Editing an antibody against a Desulfatibacillum L-dopachrome isomerase

A tyrosine on a surface loop is the landmark of this site on the L-dopachrome isomerase from Desulfatibacillum. To one side of it lie the N-terminal methionine, a tryptophan and a phenylalanine. To the other, a polar loop leads to a helix carrying both charged and small side chains. The binder was an antibody Fv, with a heavy chain (HC) and a light chain (LC). Every structure shown or described, and every gain, loss or lack of change, is a computational estimate rather than a measurement.

Target sequence: MPLIKIETNQAISEPARQGVMEKASAFVANLFGKTEQYVMVTLEPGKDMMFGATTGPTAQVTIKKIGLDAEKCSEYAKAVCDFLQQELDVPPDRVFAAFEDVNPKQLGWNGKTFG

Starting antibody: VH: DVQLQESGPSLVKPSQTLSLTCSVTGDPISIELWSWIRKFPGNRLEYMGFVDPIDDTFYNPSLKSRISITRDTSKNQYYLDLNSVTTEDTATYYCANDGLQYWGQGTLVTVSA VL: DIVLTQSPATLSVTPGNSVSLSCRASQSIKFRLHWYQQKSHESPRLLIKYADILNSGIPSRFSGSGSGTDFTLSINSVETEDFGMYFCQQSQSINLTFGGGTKLEIK

Folding the sequences together gives this model.
């Protein structure tokens, strides 16, 4: 049940956006050893963003997951940076990656919660 | 790491129900999808379906109303029931986790009079 | 259903040589193609995910490539432990399907 939101100032042409979302879905599925069945991707390109008082390429990534292991987040952050550099040309030192462990009683799908 | 183990009868008569259990250790089954796959003589693999965290299922259309996949989170087990079997259901049956990364050992089930 | 056709059905190779195995899909599966190895009396072992991502613990002599309908598994410098069956599998559809397999055997 991973949710990934990608906010970036990088432009992504309209024809390329679906391809980026599909790669992000597979990236998250692979990162956590899951199928894509319950992966949600939100992609927000072309945002007005500043990091370190400059407007060069930057991104913020939020990943929410039930049972997210805080001890592995350093590893996950490295993987997120690699993905963003490869797919969006954002340097790792201009990325924030935030990870949220989600209580299954507080995540709903199909009119029910997972807990 | 996740470990899976199939159990159940190795011989089933035609027209009966084939019932198998998958016991899972290492992770709770309550928050993931859990699958059954079978391998026929001659090395053909067939995906059978999954059960999800709210007991919804997907079943291979070729198995339609014959298949049921259920789970018992208190025992950390999930189950395959295949009704009205024929000799063509003779296969090695595997359980597998979400993403088919971890598989059980497989159990050969022979359907024979 | 998405049909995966593997070729060749059998591939004989001398250890130390390199091989390529083919998987062709009946329709585009983009990059959602996975590779498994299965040795006699063992369960399938996931080698490659999403066409070209090496699964954890798999030797680097294995690699994958391709997109759309045509995919290749490559084994550089085959070792004796590599002999067995190889299957491709797609996840573009919820109804997952497998290829018919390629048997890799000693020449």
């Amino acid at each position: 049940m991973p949710l990934i939101k990608i906010e970036t100032n990088q432009a992504i042409s309209e024809p390329a956006r679906q391809g980026v979302m599909e790669k992000a879905s597979a990236f998250v599925a692979n990162l956590f050893g899951k199928t894509e069945q319950y992966v949600m991707v939100t992609l927000e390109p072309g945002k007005d963003m500043m990091f370190g008082a400059t407007t060069g390429p930057t991104a913020q990534v939020t990943i929410k997951k039930i049972g997210l292991d805080a001890e592995k987040c350093s590893e996950y952050a490295k993987a997120v940076c690699d993905f963003l550099q490869q797919e969006l040309d954002v340097p790792p030192d201009r990325v924030f990656a935030a990870f949220e462990d989600v209580n299954p009683k507080q995540l709903g799908w199909n009119g029910k919660t997972f807990g | 790491d996740v470990q899976l183990q199939e159990s159940g009868p190795s011989l089933v008569k035609p027209s009966q129900t084939l019932s198998l259990t998958c016991s899972v250790t290492g992770d709770p089954i309550s928050i993931e999808l859990w699958s059954w796959i079978r391998k026929f003589p001659g090395n053909r693999l067939e995906y059978m379906g999954f059960v999800d965290p709210i007991d919804d299922t997907f079943y291979n259309p070729s198995l339609k109303s014959r298949i049921s996949i259920t789970r018992d989170t208190s025992k950390n087990q999930y189950y395959l029931d295949l009704n009205s079997v024929t000799t063509e259901d003779t296969a090695t049956y595997y359980c597998a986790n979400d993403g088919l990364q971890y598989w059980g050992q497989g159990t050969l089930v022979t359907v024979s009079a | 259903d998405i049909v995966l056709t593997q070729s060749p059905a059998t591939l004989s190779v001398t250890p130390g040589n390199s091989v390529s195995l083919s998987c062709r899909a009946s329709q585009s599966i983009k990059f959602r193609l996975h590779w498994y190895q299965q040795k006699s009396h063992e369960s399938p072992r996931l080698l490659i995910k999403y066409a070209d991502i090496l699964n954890s613990g798999i030797p680097s002599r294995f690699s994958g490539s391709g997109s759309g309908t045509d995919f290749t598994l490559s084994i550089n410098s085959v070792e004796t432990e590599d002999f067995g069956m190889y299957f491709c599998q797609q996840s573009q559809s919820i109804n997952l399907t497998f290829g018919g397999g390629t048997k890799l055997e000693i020449k």

Residues are numbered sequentially along each chain, not by an antibody numbering scheme. Antibody residues carry the label HC or LC, and unlabelled residues belong to the target. Each design was made from the best one so far, called the parent, and compared with it. At the start, the HC covered the loops around Lys34, Tyr38 and Trp109, while the LC lay along the helix from Glu22 to Asn30.

The first design, HC E32W/LC F31W, was predicted to be strongly deleterious. In the parent, HC Glu32 in CDR-H1 formed a salt bridge with Lys34, and LC Phe31 in CDR-L1 rested against Glu22, Lys23 and Ala26. The edited antibody could not be placed reliably on the target, so its contacts are unknown. Losing a charge pair and fitting in bulky indole rings are both possible costs, and neither edit can be singled out.

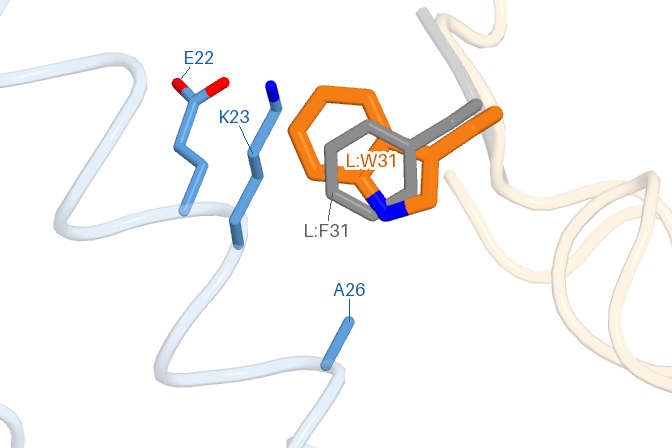
LC F31W near Glu22, Lys23 and Ala26, with the old side chain in gray, the new one in orange and target residues in blue. The close-ups each come from a single predicted structure, whose polar contacts are dashed; only those that persist from model to model count as bonds in the text.

HC I54A/LC I53Y was predicted to be neutral. HC Ile54 in CDR-H2 had packed against Trp109 and Lys112. Alanine gave up Trp109 but stayed against Lys112 and hydrogen-bonded to it through the backbone. In CDR-L2, LC Tyr53 lay on Asn30 just as isoleucine had. Both positions seemed tolerant, although opposing effects could have cancelled, and the parent was kept.

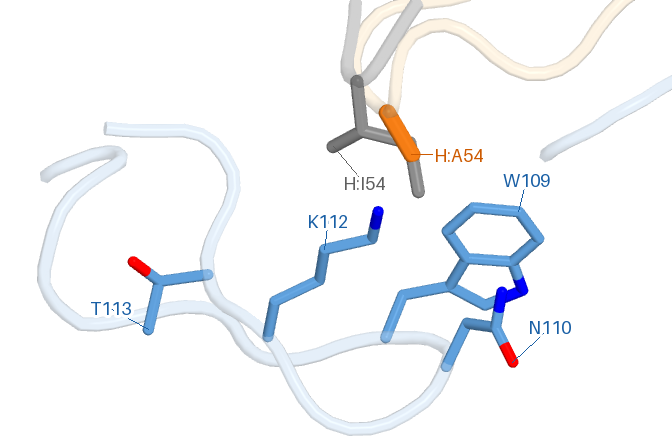
HC I54A with target residues Trp109, Asn110, Lys112 and Thr113.

With LC F31E, computed binding went down. Glutamate only grazed Glu22, Lys23 and Ala26, where the phenyl ring had packed. Next door, LC Arg32 traded its salt bridge with Glu22 for a hydrogen bond to that residue's backbone and stopped packing against Glu36. Although this stretch of helix is charged, the carbon stems of its side chains and the methyl of Ala26 offer a nonpolar surface, which a ring probably covers better.

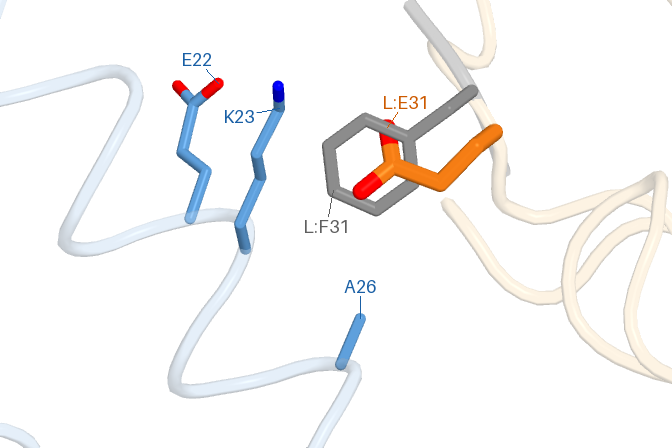
LC F31E beside target residues Glu22, Lys23 and Ala26.

LC F31Q was predicted to bind more weakly than the parent. Glutamine also made little contact with the helix, and LC Arg32 again lost its salt bridge with Glu22. Because glutamine is uncharged, repulsion from Glu22 could not be the whole explanation for the previous result. The missing ring was the more likely common cause.

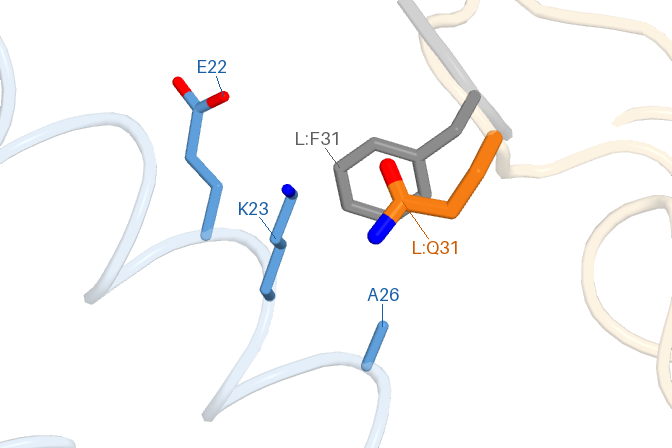
LC F31Q beside target residues Glu22, Lys23 and Ala26.

The pair LC F31S/I94L was predicted to be harmful. Serine barely reached Ala26, the salt bridge from LC Arg32 to Glu22 broke once more, and LC Tyr50 lost its hydrogen bond to Glu36. In CDR-L3, LC Leu94 packed against Gln37, which isoleucine had only brushed. The leucine's own effect was not isolated, but the pattern suggested that LC Phe31 both covered the helix and helped position the neighboring arginine.

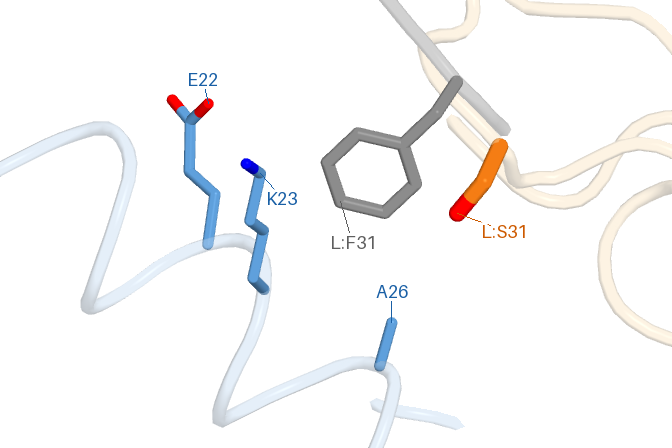
LC F31S beside target residues Glu22, Lys23 and Ala26.

HC L33A lowered computed binding. The CDR-H1 leucine had packed against Gln37 and Tyr38, whereas alanine kept no lasting contact with the target. A methyl group was apparently too short to reach this loop, so the leucine stayed.

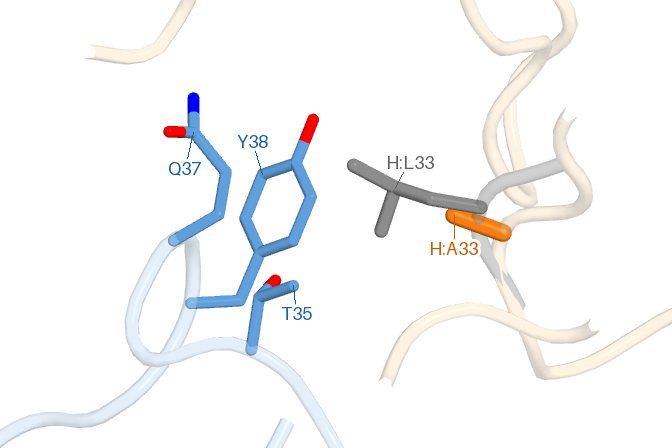
HC L33A with target residues Thr35, Gln37 and Tyr38.

HC D52F was predicted to be beneficial. The CDR-H2 aspartate had touched only Tyr38, through packing and a hydrogen bond. Phenylalanine reached Met1, Tyr38, Trp109 and Phe114, while nearby HC Asp56 took over the hydrogen bond to Tyr38 and settled against Trp109. HC Pro53 and HC Ile54 gave up their contacts with Met1 and Trp109, respectively. A ring plausibly suited this largely aromatic pocket better than a carboxylate, which is costly to remove from water. This design became the parent.

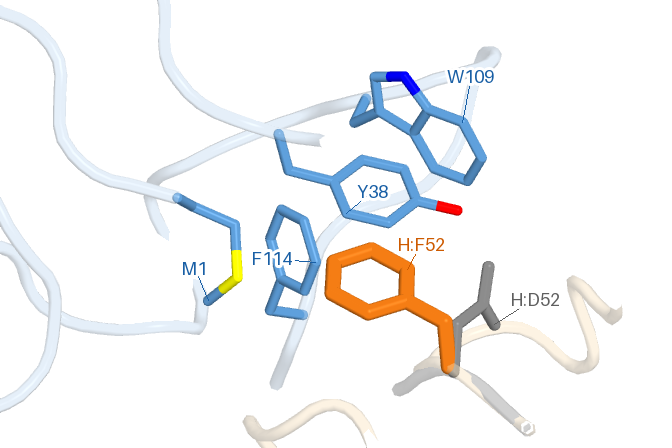
HC D52F among target residues Met1, Tyr38, Trp109 and Phe114.

Computed binding fell with HC F52W/D98L. Tryptophan touched the same residues as phenylalanine, but HC Asp56 lost its hydrogen bond to Tyr38 and HC Ile31 left Ile66. In CDR-H3, HC Asp98 had packed against Lys34 and hydrogen-bonded to Thr35, including its backbone. Leucine made no such bonds and lay against Thr35 and Gln37. The larger ring may have displaced its neighbors, or the polar loop may have missed its partner, and this design could not tell the two apart.

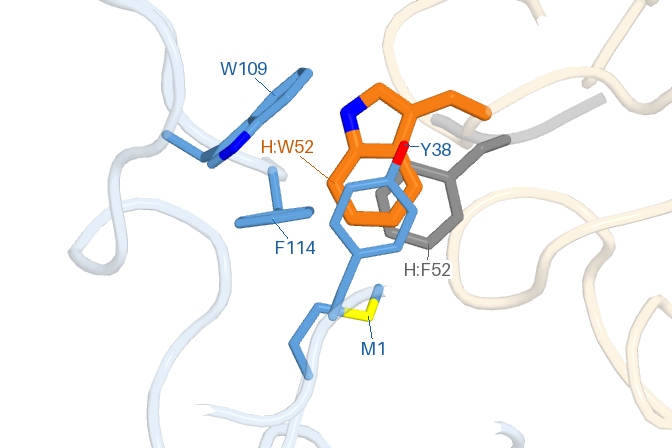
HC F52W among target residues Met1, Tyr38, Trp109 and Phe114.

HC I31Y/G99S was predicted to bind more tightly. HC Ile31 in CDR-H1 had reached only Ile66, and tyrosine extended that contact to Pro104 and Phe114. In CDR-H3, HC Gly99 had scarcely touched the target, whereas serine packed against Gly33 and Lys34 and hydrogen-bonded to the Gly33 backbone. Hydrogen bonds from HC Asp98 to the Thr35 side chain and from LC Tyr50 to Glu36 were lost. Broader nonpolar coverage and the new polar contact could each have helped, and both edits passed into the new parent.

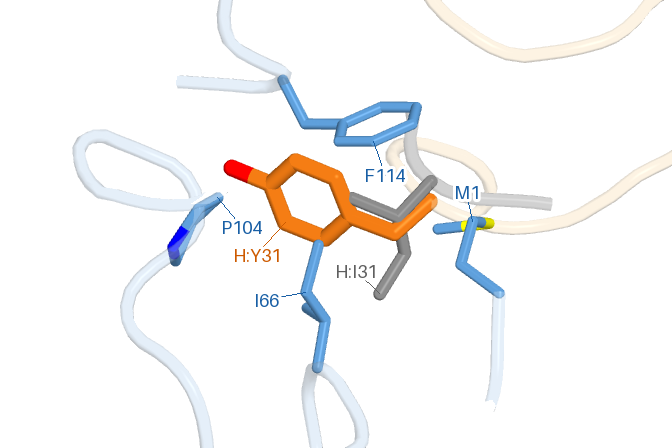
HC I31Y with target residues Met1, Ile66, Pro104 and Phe114.

For HC Y31M/LC Y50E, computed binding dropped sharply. Methionine preserved the contacts with Ile66, Pro104 and Phe114. LC Tyr50 in CDR-L2 had packed against Ala26 and Asn30, but glutamate kept only Ala26 and brought a negative charge close to Glu36. Repulsion and lost packing made the LC edit the likelier cause, though a cost from the methionine could not be excluded.

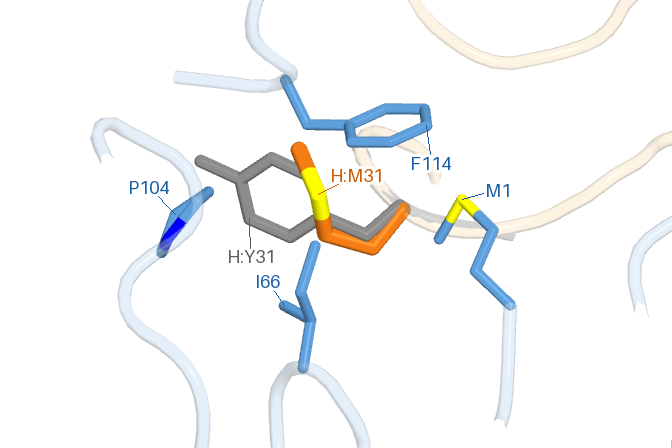
HC Y31M with target residues Met1, Ile66, Pro104 and Phe114.

HC I54V was predicted to be harmless, with no gain either. In this parent the isoleucine lay against Lys112 and Phe114, and valine lay against Trp109 and Lys112. As with the earlier alanine, the position seemed able to exchange one contact for another at little cost. The parent was unchanged.

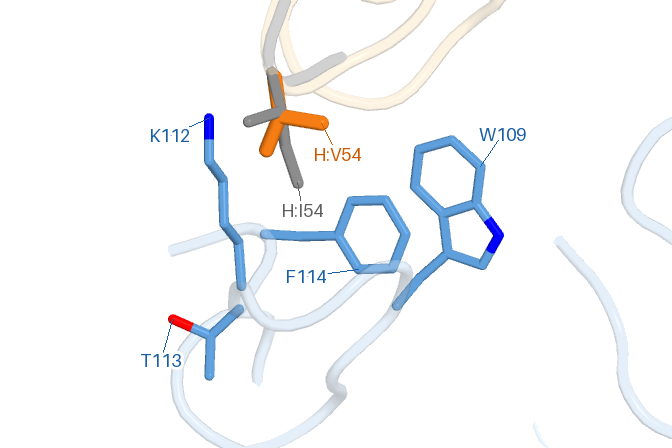
HC I54V with target residues Trp109, Lys112, Thr113 and Phe114.

HC I54V/D98F was predicted to bind much more weakly. The valine, here against Trp109 and Phe114, had been neutral alone, which pointed to the CDR-H3 edit. HC Phe98 packed against Thr35 and Gln37 as leucine had, giving up Lys34 and the hydrogen bond to the Thr35 backbone. HC Ser99 also stopped packing against Gly33 and Lys34, and HC Asp56 lost its bond to Tyr38. Some contacts appeared elsewhere, but a bulky nonpolar ring seemed a poor match for this polar loop.

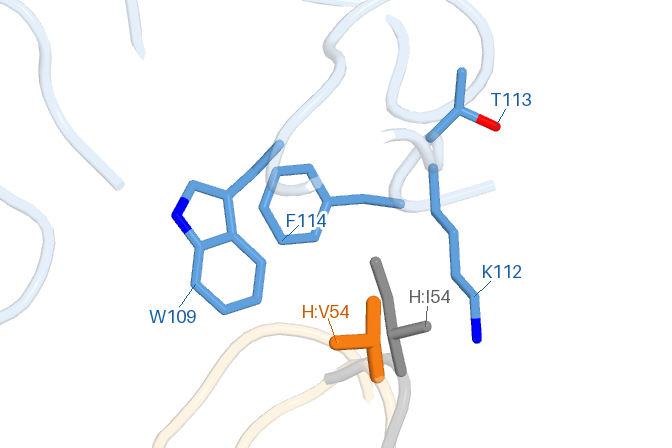
HC I54V, made together with HC D98F, with target residues Trp109, Lys112, Thr113 and Phe114.

LC Y50N was predicted to be deleterious. Asparagine lost Asn30 and only skimmed Ala26. With no charge introduced and no other edit present, this result suggested that the tyrosine's packing against the helix mattered in its own right.

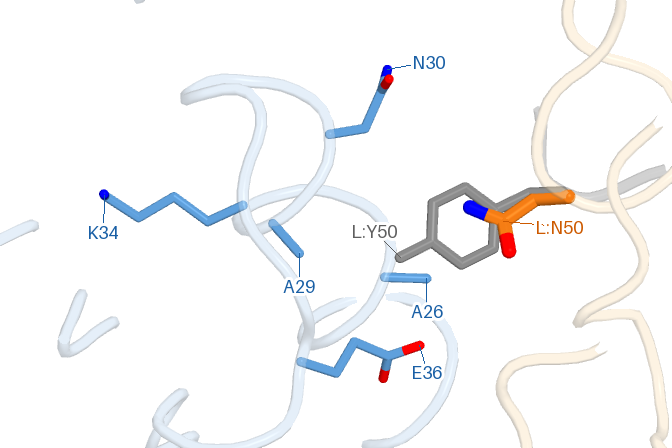
LC Y50N with target residues Ala26, Ala29, Asn30, Lys34 and Glu36.

HC D98Q/LC Y50V sent computed binding steeply down. Glutamine retained the aspartate's packing against Lys34 and Thr35 and its hydrogen bond to the Thr35 backbone. Valine, like asparagine, hardly touched Ala26, so a small nonpolar side chain did not restore the tyrosine's coverage. The contacts do not explain why the drop was larger than with LC Y50N. Removing a negative charge near Lys34 may have contributed.

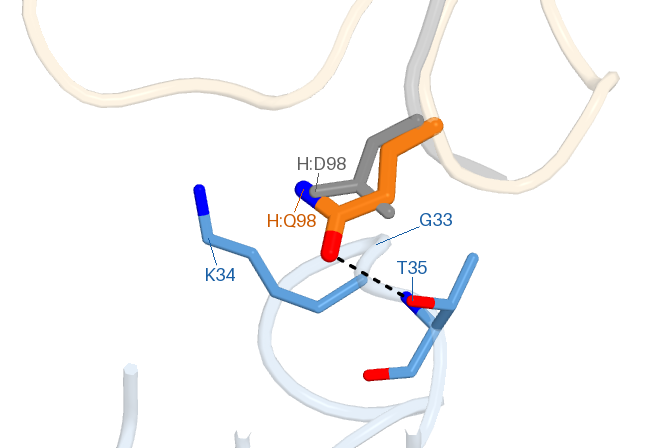
HC D98Q beside target residues Gly33, Lys34 and Thr35.

HC D56W left computed binding about the same. In CDR-H2, tryptophan replaced the aspartate's hydrogen bond to Tyr38 with packing and remained against Trp109. Farther away, HC Asp98 lost its bond to the Thr35 backbone and HC Ser99 stopped packing against Gly33. The added aromatic contact may simply have offset these losses, and the aspartate was retained.

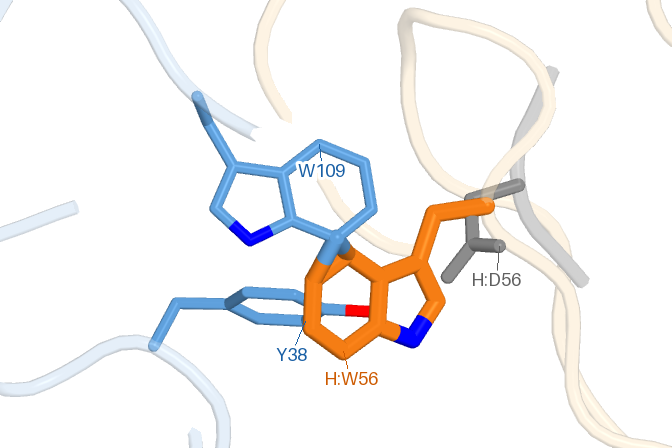
HC D56W beside target residues Tyr38 and Trp109.

HC F52Y/D98E was predicted to be helpful. Tyrosine kept the packing against Tyr38 and Phe114, gave up packing against Met1 and Trp109, and hydrogen-bonded to the Met1 backbone. Glutamate, one methylene longer than aspartate, kept the contacts with Lys34 and Thr35 and added a salt bridge to Lys34. The backbone of HC Tyr31 also gained a hydrogen bond to Lys34, while HC Ser99 lost its bond to Gly33 and its packing against Lys34. Each edit preserved the character of its position while adding a polar interaction, so either or both may account for the gain. Both were carried forward.

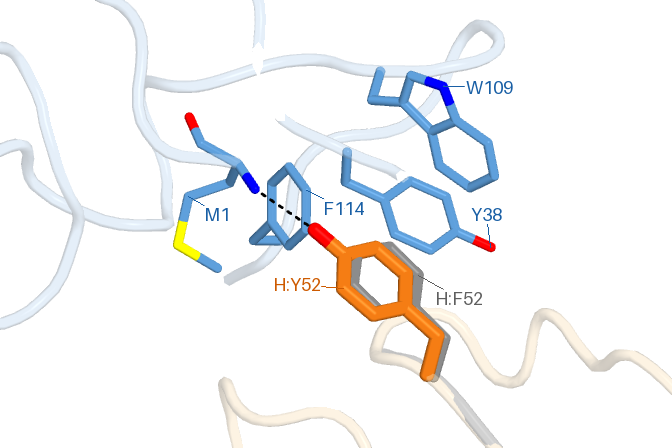
HC F52Y among target residues Met1, Tyr38, Trp109 and Phe114.

That design was the best overall. It differed from the start by HC I31Y/D52Y/D98E/G99S, with the LC unchanged, and was predicted to bind far more tightly, through a confidently modelled interface.

Final antibody: VH: DVQLQESGPSLVKPSQTLSLTCSVTGDPISYELWSWIRKFPGNRLEYMGFVYPIDDTFYNPSLKSRISITRDTSKNQYYLDLNSVTTEDTATYYCANESLQYWGQGTLVTVSA VL: DIVLTQSPATLSVTPGNSVSLSCRASQSIKFRLHWYQQKSHESPRLLIKYADILNSGIPSRFSGSGSGTDFTLSINSVETEDFGMYFCQQSQSINLTFGGGTKLEIK

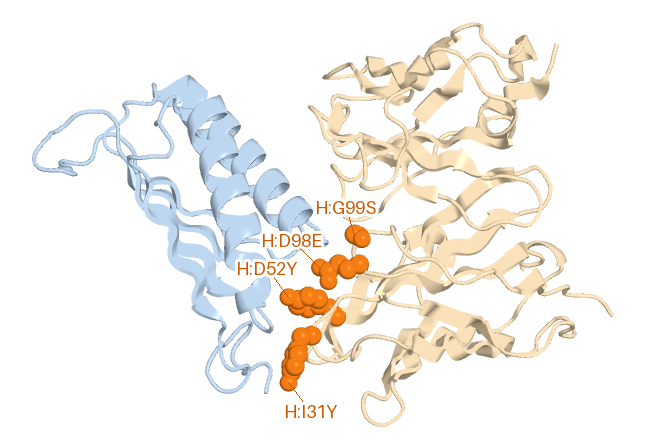
The whole final complex, with the target in pale blue, the antibody in pale orange and the side chains that differ from the start as orange spheres.

For this target, the predictions favor nonpolar coverage of the patches around Phe114. That means phenylalanine or tyrosine at HC 52 against Tyr38 and Phe114, leucine rather than alanine at HC 33, and a large side chain at HC 31, with tyrosine the best supported, over Ile66 and Pro104. The Gly33 to Thr35 loop appears to want polar partners: acidic residues at HC 32 and HC 98 to pair with Lys34, and a small serine at HC 99. Several of these preferences rest on paired edits. HC 54 and HC 56 look more tolerant.

Along the helix, the predictions favor keeping LC Phe31 and LC Tyr50 packed around Ala26, with LC Lys30 and LC Arg32 meeting Glu22 and the arginine also meeting Glu36. They argue against smaller or polar replacements for those two rings, an acidic side chain near Glu36, and bulky nonpolar residues at HC 98. Size alone earned nothing, since no design that introduced a tryptophan was predicted to improve on its parent.